Q: What surface of the target does the binder cover?

A: A long, mostly helical face, hydrophobic with polar and charged borders, on the MEIS N-terminal domain of the Caenorhabditis briggsae homeobox protein unc-62. The 68-residue minibinder lays two helices against it. All structures and binding effects here are predicted by computation, not measured experimentally.

Q: The target sequence is: SSDVCSSASFKDDLNEFVKHTQENADKQYYQPNPQLDQIMLQSIQMLRFHLLELEKVHELCDNFCNRYVTCLKGKMPLDIVGDERA

The binder starts as: NSFRELKRKLIEIQREKIEATKSIFSEEIEKVGIENNGGEISKKQFESVKSLFEKISQRALERLDALA

A model of the two together, with the target as the first chain:
């Protein structure tokens, strides 16, 4: 479930770009342009990287908060030292 | 609840990255339109691609909001 935003959304964005290109291919004003296509693909990839990074930040923050609360209840020591050396 | 505040700040940094990416590629798209003015790409095709880019970029921001 943690990957839904990153993998499914990227495939949807790529499919929409391909679909847009296919739908416009029949129109008289439309002419394929590899430079513009590359810019669009690069933008979709970069936006994906930012969302993947956000997902990792979200997971790390939630995991740390859960460990901290558990430590305050006296059930498990906080494992901060290992994370700092990663 | 300082951990929640740190999480909000980290998410805002990611929002700024997405908005900067949107700005950078919007400029790249505009530059192609200027350089190709009167050339291979019609104005109508160019506006259609810009509209799609805006839609995809806005969707990225919506996905960030869903995670926040």

Each candidate makes replacements in the best binder so far, the parent sequence. What does I56W+R63I do?

A: Predicted binding is slightly weaker, so the parent sequence stays. On helix 2, W56 keeps target I44 and reaches F17 and M40, but I63 loses arginine's salt bridge to target D13. That loss may outweigh the added packing.

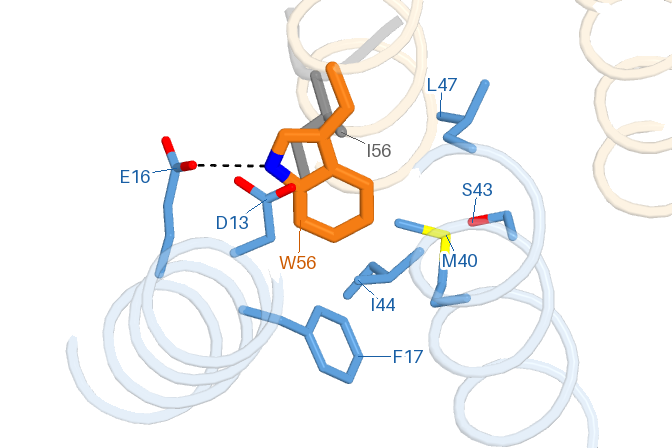
I56W, with the old side chain gray, the new one orange, and target residues including F17, M40 and I44 blue. In every panel, a dashed line is a polar contact in that particular model; the text follows the consensus of the predictions, so the two can differ.

Q: And F3I+L6F+K9A+N37P?

A: It is predicted to be neutral and is dropped. On helix 1, the smaller I3 loses target F64 and Y68 while F6 gains C61, possibly an even trade. Binder positions 9 and 37 make no lasting contact.

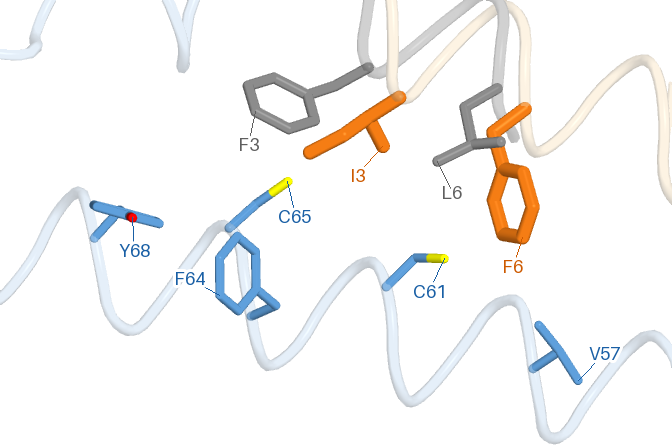
F3I+L6F beside target C61, F64, C65 and Y68.

Q: What about L10P+F46L+V49S+S57G?

A: This candidate is predicted to be slightly beneficial and becomes the parent sequence. P10 still meets target V57, S49 only grazes target L36 and M40 where valine packed, and binder positions 46 and 57 offer little contact. These contacts do not explain the gain, and proline and glycine usually destabilize helices.

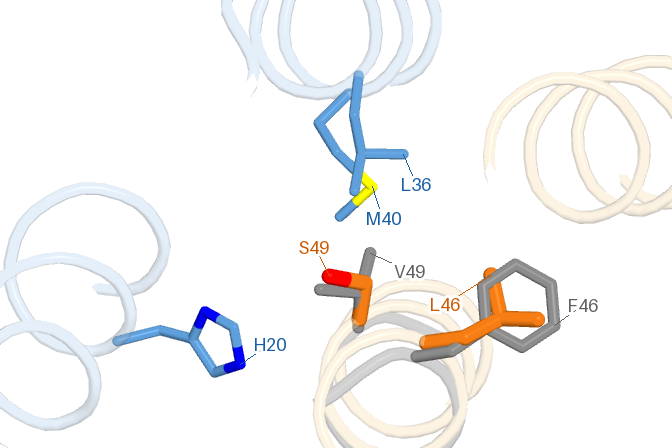
V49S+F46L with target H20, L36 and M40.

Q: How does K17R+Q45E+L46F+S49V fare?

A: Predicted binding is weaker, so it is discarded. V49 restores its packing, but R17 lacks lysine's salt bridge to target E53. E45 loses target Y29 and the hydrogen bond to the Q31 backbone, perhaps because glutamate lacks glutamine's donor group.

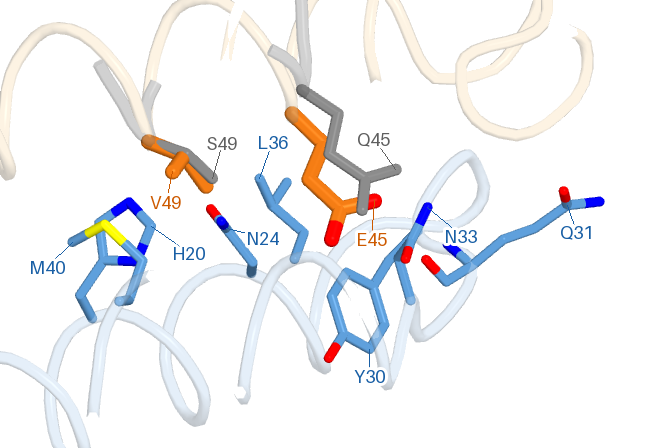
Q45E+S49V near target Y30, Q31, L36 and M40.

Q: And S2F+I11V?

A: Predicted binding is slightly stronger, and both replacements carry forward. Binder position 2 has no steady contact either way, while the shorter V11 keeps target L54 and gives up H58. The contacts offer no clear reason for the gain.

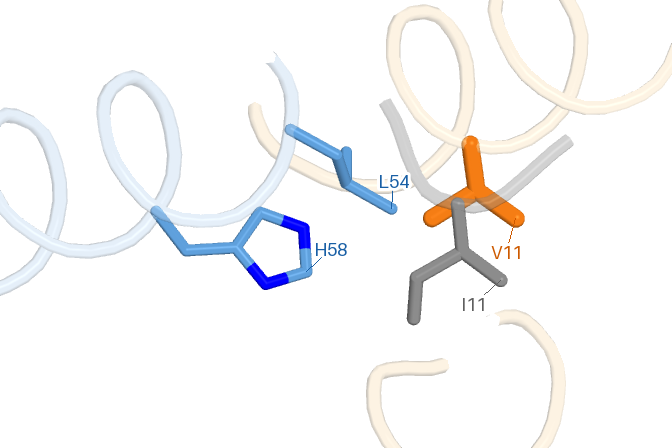
I11V beside target L54 and H58.

Q: What happens with I56L+L64A?

A: The pair is predicted to be strongly deleterious and is rejected. L56 retains target I44 and adds D13, whereas A64, late in helix 2, loses leucine's packing against target L51 and L54. Uncovering that hydrophobic patch is the likelier cause.

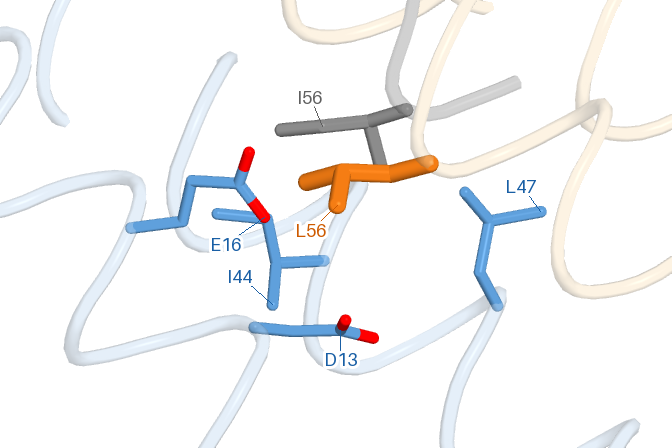
I56L among target D13, E16, I44 and L47.

Q: What about F3A+L6F?

A: Predicted binding is about the same, and the parent sequence stands. A3 still touches target C65, and F6 extends from target C61 to F64 and C65. One ring may simply stand in for the other, a helical turn away.

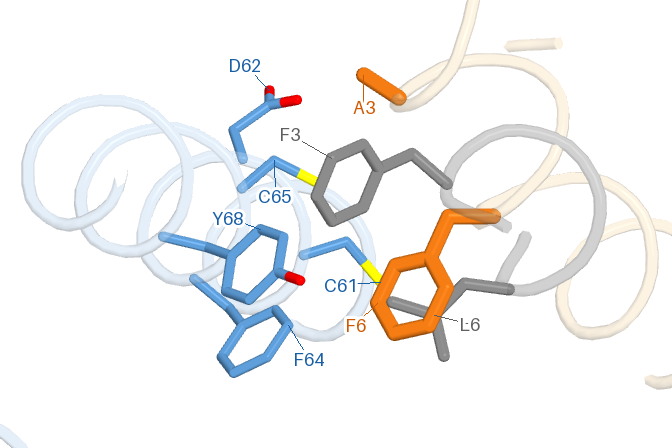
F3A+L6F beside target C61, F64 and C65.

Q: And K7I+V32T?

A: The predicted effect is neutral, so neither is kept. I7 trades the salt bridge to target D62 for hydrophobic contact with V57, which may compensate. At the far end of helix 1, T32 keeps target Q35 and adds L36 and I39.

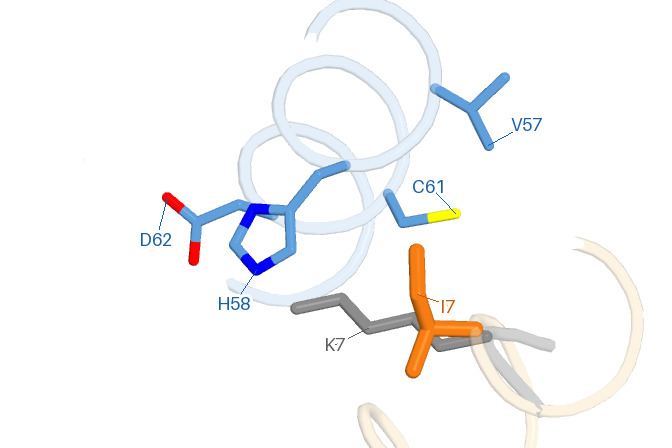
K7I with target V57, H58, C61 and D62.

Q: How about K7M+R8K+E40K+I56L?

A: This too is predicted to be neutral and is set aside. M7 makes the same trade as isoleucine, and binder positions 8 and 40 hardly engage the target. L56 again adds target D13, and its tolerance here points to L64A as the source of the earlier large loss.

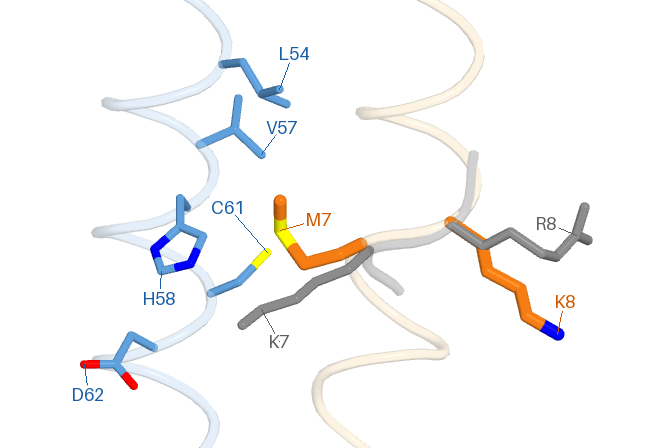
K7M+R8K near target V57, H58, C61 and D62.

Q: What does L6M+R63F do?

A: It weakens predicted binding, leaving the parent sequence in place. M6 adds target F64, while F63 rests against the target's N-terminus and L51 but cannot pair with D13. Both candidates that remove R63 lose ground, suggesting that its charge matters, though neither changes it alone.

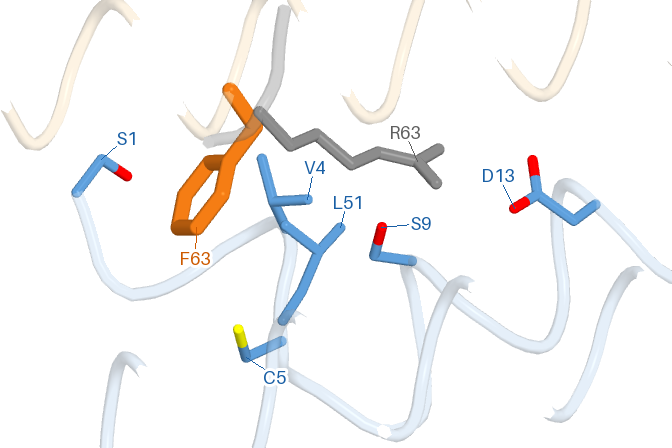
R63F with target V4, C5, D13 and L51.

Q: And L52V+I56P+R59A+A60F?

A: Predicted binding is far weaker, and the candidate is dropped. No reliable bound arrangement emerges, so its contacts are unknown. In the parent sequence, these positions cover target F17, M40, I44 and L47 and pair with D13 and E16. Proline may break helix 2, and phenylalanine may not fit alanine's space.

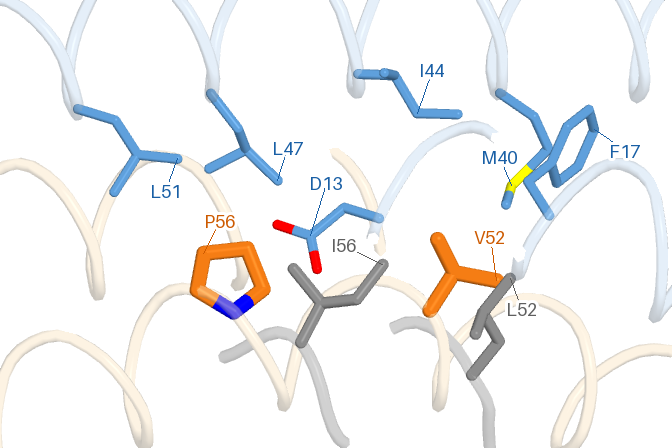
L52V+I56P, with the old binder overlaid on the new pose, near target F17, M40 and I44.

Q: What about Q45M+L67W?

A: It is predicted to be deleterious and is not kept. M45 loses target Y29 and the hydrogen bond to the Q31 backbone, while W67 spreads from target L54 onto C5, E55 and H58. As with Q45E, losing the hold on that target loop may be costly, though tryptophan's bulk could also contribute.

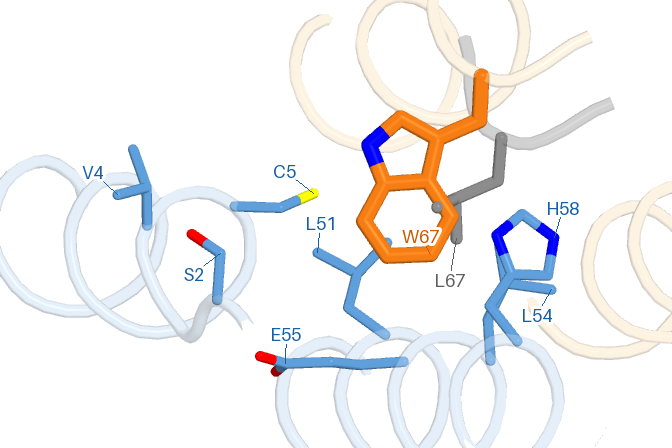
L67W beside target C5, L54, E55 and H58.

Q: How does L6F+E28L+I29V+I56L fare?

A: Predicted binding is stronger, making this the parent sequence. F6 keeps target C61, V29 keeps target L36 but loses M40, and L56 touches target D13 and E16 as well as I44. L28 puts a nonpolar side chain in place of an acid against target I39. That closer chemical match is a plausible cause, since L6F and I56L also appear in neutral candidates, but no replacement is isolated.

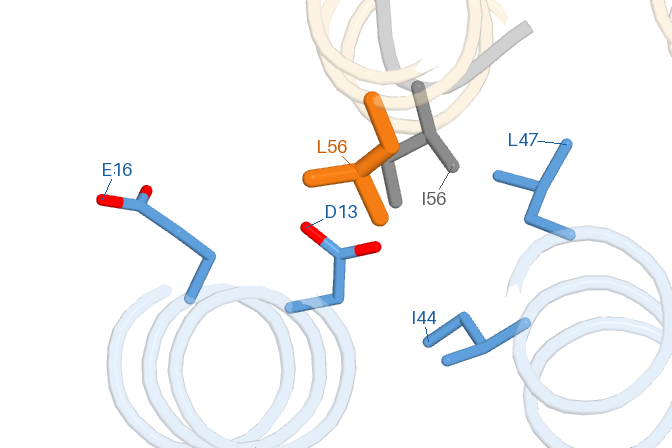
I56L with target D13, E16, I44 and L47.

Q: And K7T+Q14E+F53S+R59H?

A: The prediction is for much weaker binding, so it is rejected. S53 keeps target M40 but loses the ring's contacts with S43, I44 and L47. T7 and H59 lose salt bridges to target D62 and E16, respectively. E14 loses glutamine's hydrogen bond to target E53 and may repel that acid. The damage could be shared among them.

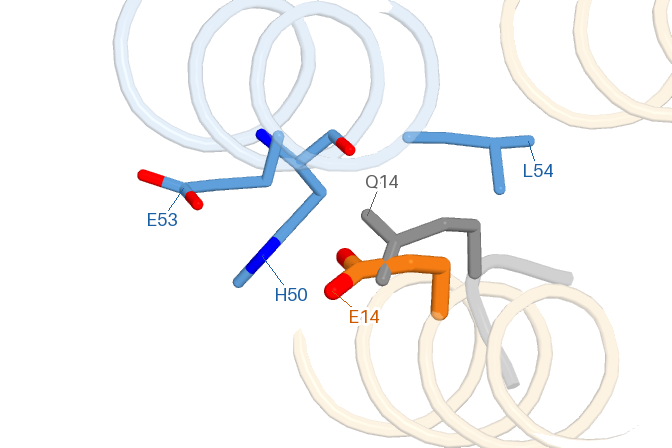
Q14E beside target H50, E53 and L54.

Q: Which design is best overall?

A: The one combining L10P+F46L+V49S+S57G, S2F+I11V and L6F+E28L+I29V+I56L. Its predicted binding is far stronger than the starting binder's, and its interface is modelled with confidence.

Its sequence is: NFFREFKRKPVEIQREKIEATKSIFSELVEKVGIENNGGEISKKQLESSKSLFEKLGQRALERLDALA

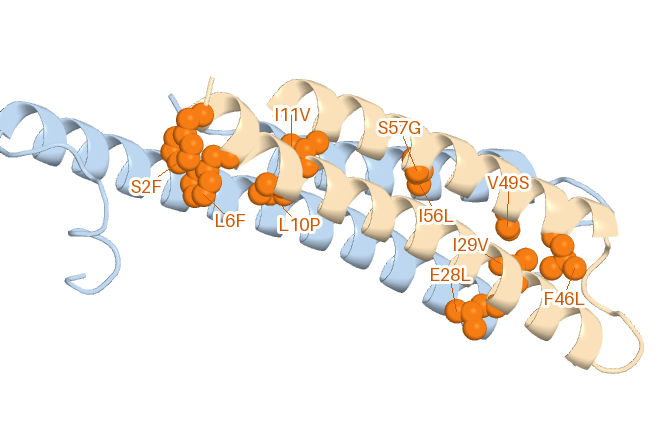
The whole final complex, with the target pale blue, the binder pale orange, and side chains that differ from the start as orange spheres.

Q: What does this target want from a binder?

A: The predictions favor continuous nonpolar cover: binder F25, L28 and V29 over target L36, I39 and M40; binder L52, F53 and L56 over target F17, M40, I44 and L47; and binder L64 over target L51 and L54.

Around that strip, they favor positive side chains at binder positions 17, 55, 59 and 63, facing target E53, E16, D13 and D12, and hydrogen-bonding glutamines at binder positions 14 and 45. Binder positions 3, 6 and 7 appear more tolerant.

Because the replacements come in groups, these preferences are inferences. The predictions argue against shrinking binder F53 or L64, putting proline in the middle of helix 2, or trading the polar contacts of binder Q45 and R63 for hydrophobic packing.